A lysine on one of the target's helices stood at the centre of this site, facing the antibody's loops, with a leucine-rich stretch of a second helix nearby. The target was a DUF3788 domain-containing protein, and the binder was an antibody Fv.

Target sequence: MNWQDAFFQDTKPTFEQINEFINNPLWDKLNKTLVSTYNVEPKLEYSKCSMQRGWNVKYKKRGKSLCTLYPQEGYFKALVIVSESNRVEVDLFINTCCDYIKKIYNEVNFFNGSKWLMIQVDSLLVLNDMLELIKFRA

Starting Fv: VH: QVQLVQSGAEVKKPGASVKVSCKASGYTFTNYYINWVRQAPGQGLEWMGEIVPDSGRAYYDEKFQGRVTMTRDTSISTAYMELSRLRSDDTAVYYCAREAEKLFVGFDYWGQGTTVTVSS VL: DIQMTQSPSFLSASVGDRVTITCRASQSIYSSLAWYQQKPEKAPKRLIYKASTLQSGVPSRFSGSGSGTEFTLTISSLQPEDFATYYCQQLVSYPLTFGQGTKLEIK

Structure prediction before any mutation:
């Protein structure tokens, strides 16, 4: 079942329902780490964008997006933004990441000063690399 | 001091169920995941699953799906593992272990183990 | 599932010897491996995490190395208290599988 079919715009899910739909320990680990590290609360927002339709979970710190999370059955996707001002440090960091993260980073170009990485999070290794990328936004 | 203390040894007949407890102390119980690992006599360690104490959600190795239930009671900082429809090959020592807070670092504290013997 | 294979399964050595235990993963786990020591009738105890980082309080004669699919645990000068079974564990993919163990006996 696709996420967008489980909860429509007028049917806002609870965080418990999101967790149940994903049914993956990576979701629990991610949210716990973001809340404890940045002292922030997640917010639910509905997207009408055809490519990303449905309820998503956003984390922000002082007006800056840390990530946007898109529930899927058994995993989730995370949108992480890399600013061009951090390019040199992130380019070096990417060399230490798993092959999947290297691939995603190299396939996406900077556009209007940022690189938008849509990451499929289905392993602890990918989750860890994603969390390190988020540190550059904080 | 971090400590995980498990319930005592159990002797069961095939077809029965067993529920093992794991009481945590010395840290904030809801901040760390609890994993369950078993070890048959003379054999290696076998990961069974984990529980998120904050939410109560549990995740199991597929081979135990349908027979294992992991729960917790946050008011007494205790995790539980229940295994049903016991077979003789479920005879093992069952451990609870605390997953370290950082990813990729494994289990930093273990309970003393609970021996479960399944015999007819 | 990621299979973890240890070698040797059994090792006998003398006090003072250098011993090496290997762990092989069925696919790349990068550096996401922990080593545990288990003494008879005791719970396992973490020695090393992230392949090479020594747990606080573990003697410096223990070291770990490797990445990808091949990993080693080395004890540079074996002591009588090192009689134990050693396990590796991968930490990149559920289920979080262990190697079958290496039993180390002191001659």
């Amino acid at each position: 079942m696709n996420w967008q079919d489980a909860f429509f715009q007028d049917t806002k899910p609870t965080f418990e329902q999101i967790n149940e739909f994903i049914n993956n320990p990576l979701w629990d680990k991610l949210n716990k780490t973001l809340v404890s590290t940045y002292n922030v609360e997640p917010k639910l927002e509905y997207s009408k964008c055809s490519m990303q339709r449905g309820w998503n979970v956003k984390y922000k710190k002082r007006g800056k997006s840390l990530c946007t999370l898109y529930p899927q059955e058994g995993y989730f996707k995370a949108l992480v933004i890399v600013s061009e001002s951090n390019r040199v440090e992130v380019d070096l960091f990417i060399n230490t990441c798993c092959d999947y993260i290297k691939k995603i980073y190299n396939e996406v170009n900077f556009f209007n000063g940022s690189k938008w990485l849509m990451i499929q999070v289905d392993s602890l290794l990918v989750l860890n690399d994603m969390l390190e990328l988020i540190k550059f936004r904080a | 001091q971090v400590q995980l203390v498990q319930s005592g040894a159990e002797v069961k007949k095939p077809g029965a169920s067993v529920k093992v407890s794991c009481k945590a102390s010395g840290y904030t119980f809801t901040n760390y995941y609890i994993n369950w690992v078993r070890q048959a006599p003379g054999q290696g360690l076998e990961w069974m699953g984990e529980i998120v104490p904050d939410s109560g959600r549990a995740y199991y190795d597929e081979k135990f799906q349908g027979r294992v239930t992991m729960t917790r009671d946050t008011s007494i900082s205790t995790a539980y593992m229940e295994l049903s429809r016991l077979r003789s090959d479920d005879t093992a020592v069952y451990y609870c272990a605390r997953e370290a807070e950082k990813l990729f670092v494994g289990f930093d504290y273990w309970g003393q183990g609970t021996t479960v013997t399944v015999s007819s | 599932d990621i299979q973890m294979t240890q070698s040797p399964s059994f090792l006998s050595a003398s006090v003072g010897d250098r011993v090496t235990i290997t762990c092989r993963a069925s696919q790349s786990i990068y550096s996401s491996l922990a080593w545990y020591q288990q003494k008879p009738e005791k719970a396992p105890k973490r020695l090393i995490y992230k392949a090479s980082t020594l747990q606080s309080g573990v003697p410096s004669r223990f070291s770990g190395s490797g990445s990808g699919t091949e990993f080693t645990l080395t004890i540079s000068s074996l002591q009588p208290e090192d009689f134990a079974t050693y396990y590796c564990q991968q930490l990149v993919s559920y289920p979080l599988t262990f190697g079958q163990g290496t039993k180390l006996e002191i001659k």

All the structures and outcomes described here were computed, and none was measured in an experiment. Binder residues carry the prefix H: or L: for the heavy or light chain, and target residues have no prefix. Numbering runs sequentially along each chain and follows no antibody scheme.

In the starting model the lysine, K29, formed salt bridges with H:E50 and H:E99 and a hydrogen bond with L:Y94. The first two heavy-chain loops covered the target from N19 to K32, while CDR-H3 and the light chain met the helix bearing L124, L125, L127 and N128. Each substitution was made on the running best and compared with it.

Trial 1 changed Y to F at position H:33, in CDR-H1. The tyrosine had lain against D28 and K29 and hydrogen-bonded to their backbone. The variant scored above the starting design and became the running best. Phenylalanine kept the packing on both residues and gave up the hydrogen bonding. The hydroxyl may have gained less from the target's backbone than it paid for leaving water.

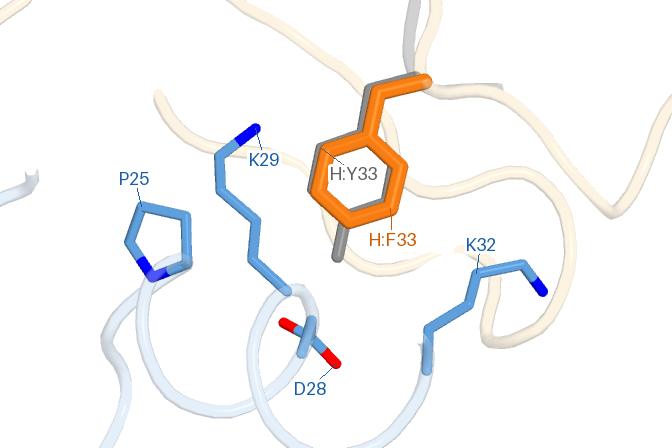
Y to F at position H:33, with the old side chain in gray, the new one in orange, and target residues P25, D28, K29 and K32 in blue. Each close-up shows one of several predicted models, with close polar atoms joined by dashes; only those that persist from model to model count as bonds in the text.

Trial 2 substituted R to Q at position H:57, in CDR-H2, where the arginine had both packed against and hydrogen-bonded to N19 and N23. This was predicted to diminish binding, and the arginine stayed. Glutamine still hydrogen-bonded to both asparagines but no longer packed against them, which suggested that the long body of arginine contributed along with its polar tip.

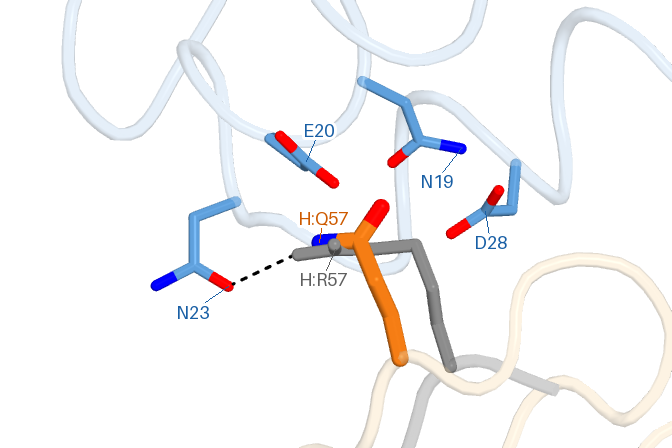
R to Q at position H:57, with target residues N19, E20, N23 and D28.

In trial 3 the substitution was E to D at position H:50, the CDR-H2 residue that formed a salt bridge with K29. It scored far below the running best and was dropped. The complex could not be modelled with confidence, so there were no new contacts to interpret. Aspartate has the same charge on a side chain one methylene shorter, and it may have been unable to reach the lysine.

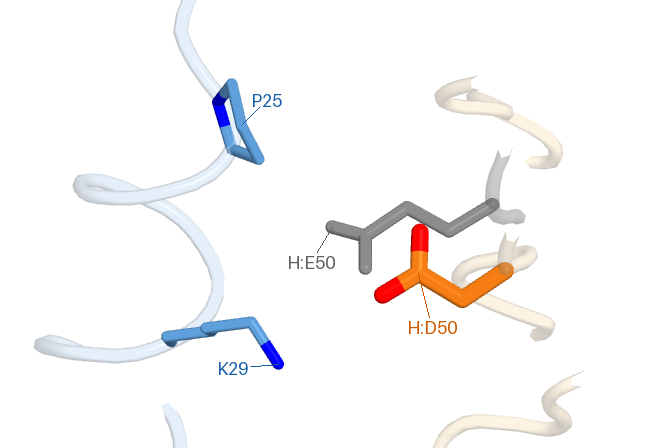
E to D at position H:50, with target residues P25 and K29.

Trial 4 changed V to A at position L:92, in CDR-L3. The valine had rested on L125, with its backbone hydrogen-bonded to that of L124. The substitution was predicted to boost binding and was carried forward. Alanine still touched L125, and its backbone now bonded to the backbones of both leucines. Elsewhere, H:R57 gained packing against E20 and H:Y59 against D28. A smaller, unbranched side chain probably let the two main chains meet more closely.

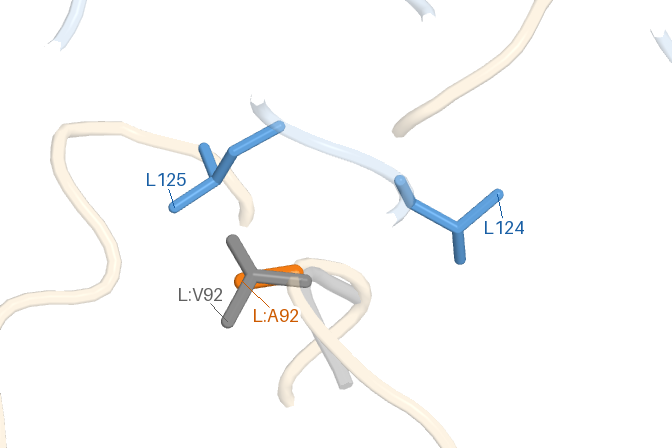
V to A at position L:92, with target residues L124 and L125.

Trial 5 made the substitution F to I at position H:33, whose ring had covered D28 and K29. The result scored below the running best, so phenylalanine remained. Isoleucine reached only K29, and although L:Y94 picked up packing on that lysine, H:R57 lost its contact with E20. A flat aromatic ring seemed to span this part of the helix better than a branched aliphatic group.

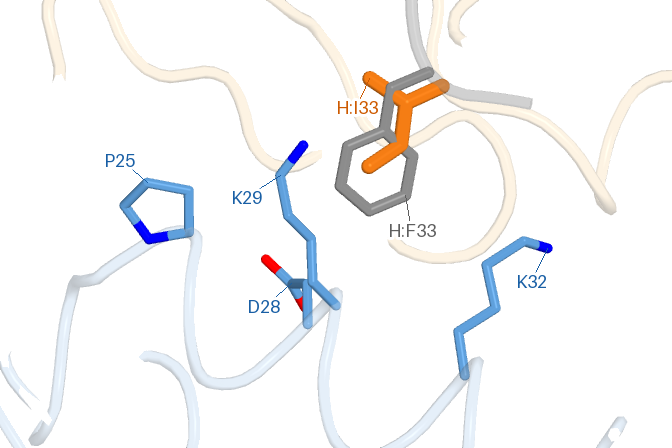
F to I at position H:33, with target residues P25, D28, K29 and K32.

Trial 6 changed S to F at position L:28, a CDR-L1 residue that had only grazed L125. The substitution was predicted to diminish binding and was not kept. The ring made no more than glancing contact with T96 and L125. Meanwhile the hydrogen bonds from L:Y30 to the D99 backbone and from H:R57 to N23 disappeared, as did the packing of H:Y59 on D28. Bulk at this edge may have shifted the whole Fv while offering little in return.

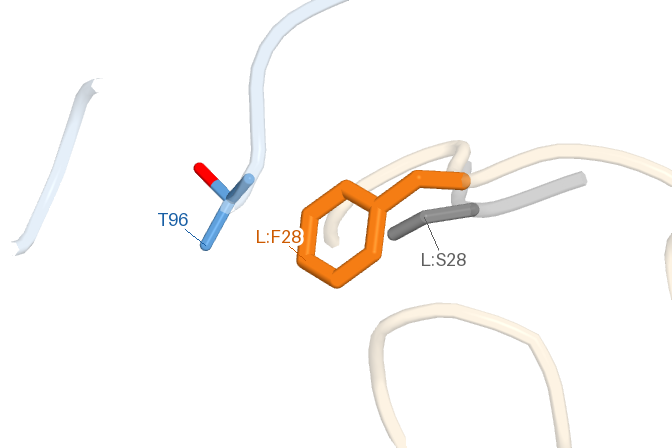
S to F at position L:28, with the old binder laid onto the new pose and target residue T96 drawn.

Trial 7 substituted E to T at position H:99, the CDR-H3 partner in a salt bridge with K29. This variant scored far below the running best, and the glutamate was retained. Threonine scarcely reached the lysine, which also lost its hydrogen bond to L:Y94. A new salt bridge between H:D54 and K32 did not make up the difference. The likely cost was a positive charge left in the interface with too little compensation.

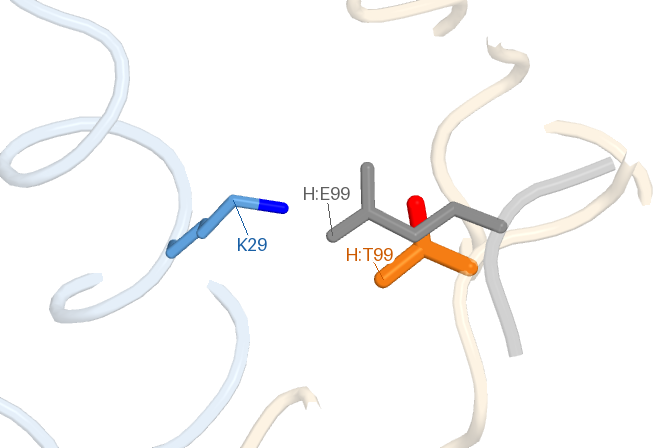
E to T at position H:99, with target residue K29.

Trial 8 repeated E to D at position H:50, now on a design carrying L:A92. Here too the glutamate had been paired with K29. The variant scored below the running best and was set aside. This time the model could be interpreted: aspartate made no salt bridge and merely brushed P25. That supported the inference that the charge needed the length of glutamate to reach its partner.

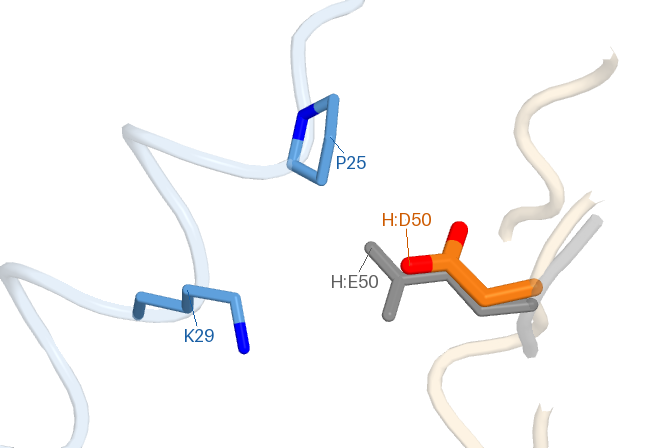
E to D at position H:50, shown beside target residues P25 and K29.

Trial 9 changed S to A at position L:32, in CDR-L1, where the serine had made only marginal contact with L125. The substitution was predicted to boost binding, and it joined the running best. Alanine touched L125 just as lightly, while L:Y94 gained packing on K29 and H:R57 lost it on E20. The local contacts did not explain the gain, though a methyl group may have suited the neighbourhood of a leucine better than a hydroxyl.

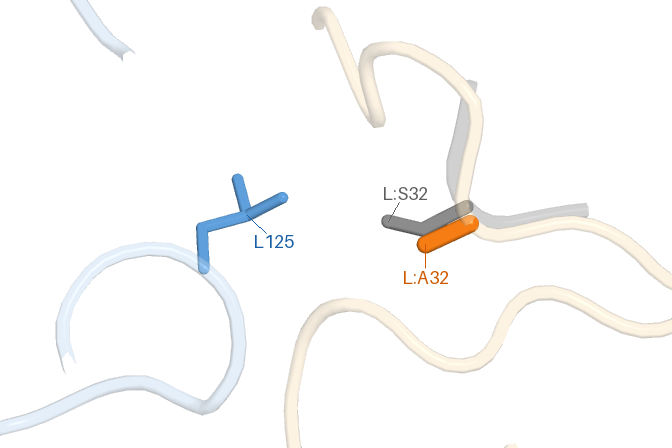
S to A at position L:32, with target residue L125.

Trial 10 changed Y to L at position H:59, in CDR-H2. The tyrosine had stretched across N23, N24, P25 and D28 and hydrogen-bonded to D28. Leucine scored below the running best and was not adopted. It touched only P25, and its neighbours rearranged: H:V52 met P25, H:S55 bonded to D28, and H:R57 bonded to the N19 backbone. The backbone of H:N31 lost its bond to K32, and L:Y94 its packing on P25 and K29. Hydrophobic character alone apparently could not replace the broad ring and its hydroxyl.

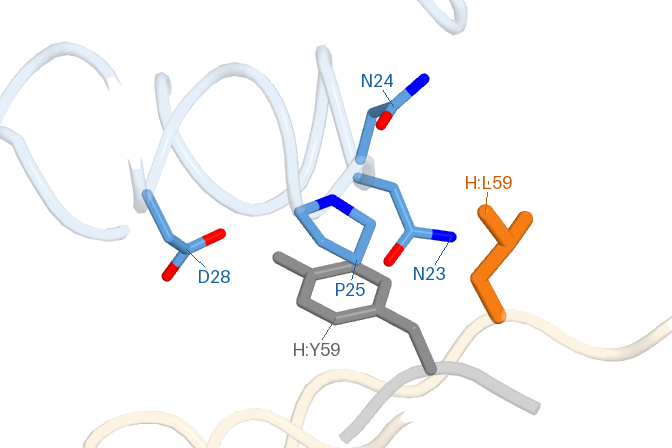
Y to L at position H:59, with target residues N23, N24, P25 and D28.

In trial 11 the substitution was Y to H at position H:59, replacing the same ring over N23, N24, P25 and D28. It was predicted to diminish binding sharply and was discarded. Histidine kept the P25 contact and the hydrogen bond to D28 but lost the other packing. H:R57 formed a salt bridge with D28, and H:N31 again let go of K32. The hydrogen bond therefore seemed insufficient without the wider coverage, although the contacts did not show why histidine fared so poorly.

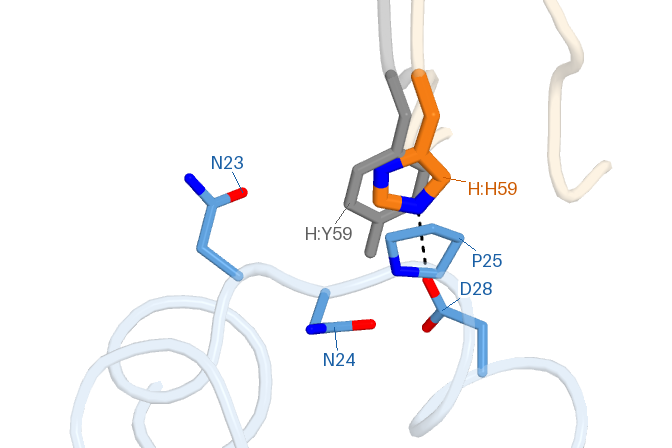
Y to H at position H:59, with target residues N23, N24, P25 and D28.

Trial 12 changed Y to M at position H:59, putting a flexible chain where the tyrosine had covered that patch and bonded to D28. The variant scored below the running best, which kept its tyrosine. Like leucine, methionine packed only against P25. H:S55 bonded to D28, and H:R57 gained a salt bridge with E20 and packing on N23, but L:Y94 lost its packing on P25 and K29. Every replacement here had given up the packing on N23, N24 and D28, a plausible common cause.

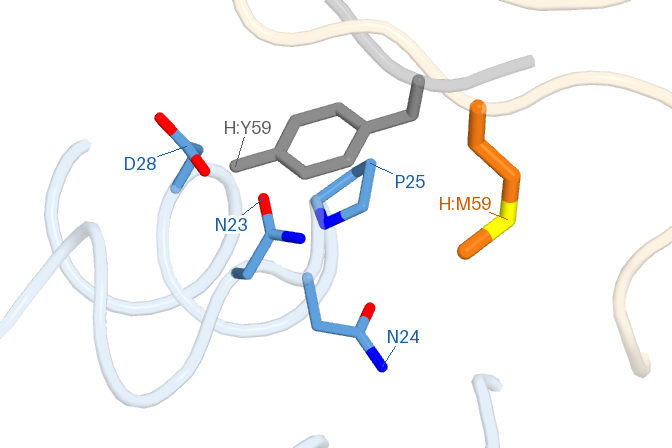
Y to M at position H:59, with target residues N23, N24, P25 and D28.

Trial 13 substituted A to E at position L:92, where alanine had sat against L125 and bonded backbone to backbone with L124 and L125. Glutamate scored far below the running best and was rejected. No reliable arrangement of the complex emerged, so any reason remained conjecture. A long, charged side chain would be expected to fit poorly where the main chains met closely beside leucines.

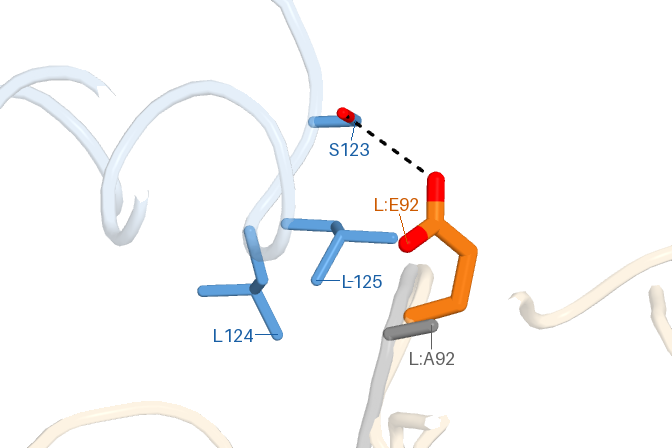
A to E at position L:92, with target residues S123, L124 and L125.

Trial 14 changed A to V at position L:92, restoring the starting residue in place of the alanine that had bonded to the L124 and L125 backbone. This was predicted to diminish binding greatly, and alanine stayed. Valine still touched L125 but made no backbone hydrogen bonds, not even the one to L124 seen in the starting design. The packing of H:Y59 on D28 and of L:Y94 on K29 was also lost. As in trial 4, the branched side chain appeared to hinder the approach of the main chains.

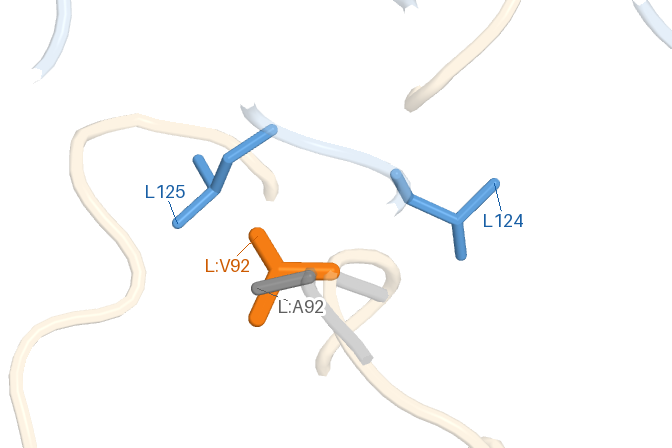
A to V at position L:92, with target residues L124 and L125.

Trial 15 changed T to W at position H:30, a CDR-H1 residue that had been only faintly in contact with K32. The variant scored about level with the running best, which was left unchanged. Tryptophan engaged K32 no more than threonine had, and L:Y94 lost its packing on K29. The position probably faced mostly solvent, where a large ring had room but no partner.

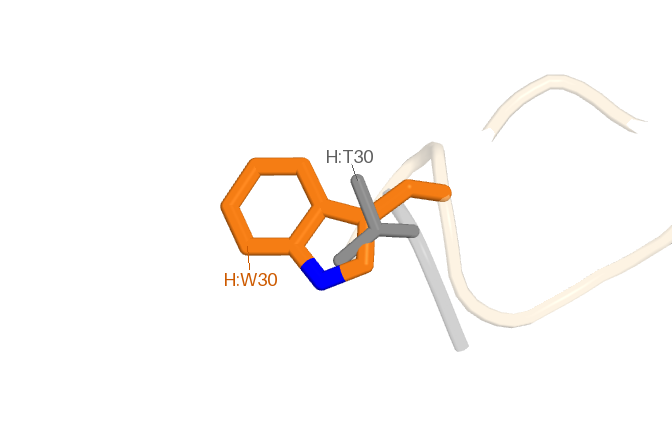
T to W at position H:30, with no target residue close enough to be drawn.

The best design overall was the one from trial 9, which combined Y to F at position H:33, V to A at position L:92 and S to A at position L:32. It scored far above the start, and its interface was modelled with confidence.

Final Fv: VH: QVQLVQSGAEVKKPGASVKVSCKASGYTFTNYFINWVRQAPGQGLEWMGEIVPDSGRAYYDEKFQGRVTMTRDTSISTAYMELSRLRSDDTAVYYCAREAEKLFVGFDYWGQGTTVTVSS VL: DIQMTQSPSFLSASVGDRVTITCRASQSIYSALAWYQQKPEKAPKRLIYKASTLQSGVPSRFSGSGSGTEFTLTISSLQPEDFATYYCQQLASYPLTFGQGTKLEIK

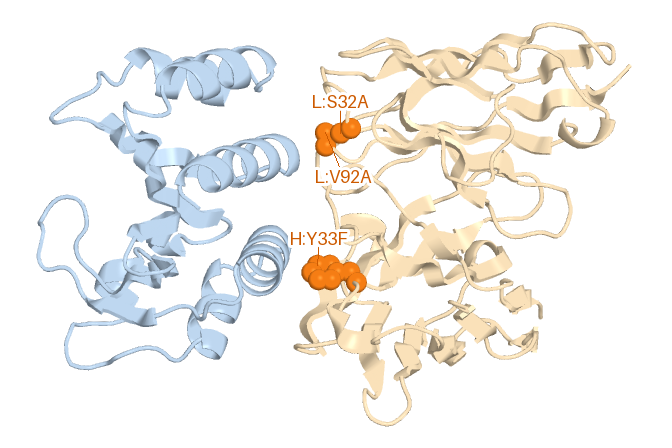
The whole final complex, with the target in pale blue, the binder in pale orange, and the side chains that differ from the start as orange spheres.

Against this target, the predictions favored long acidic side chains near K29. Glutamate at H:99 formed a salt bridge with it, and glutamate was preferred to aspartate at H:50, although that residue's salt bridge appeared in earlier models and not in the final one. Around the lysine they favored broad packing surfaces: phenylalanine at H:33 over D28 and K29, tyrosine at H:59 across N23, N24, P25 and D28, and arginine at H:57 along N19 and N23.

At the leucine-rich helix the predictions favored small residues, with alanine at L:92 pairing its backbone with those of L124 and L125, and alanine nearby at L:32. H:L103, H:F104, L:Y30 and L:Y94 supplied the surrounding hydrophobic contacts, but were never varied. The predictions disfavored shortening or neutralizing the acids, trading the aromatic rings for smaller or aliphatic groups, and placing a branched or charged residue at L:92. Large aromatic side chains at the rim brought no predicted benefit, being neutral at H:30 and unfavorable at L:28.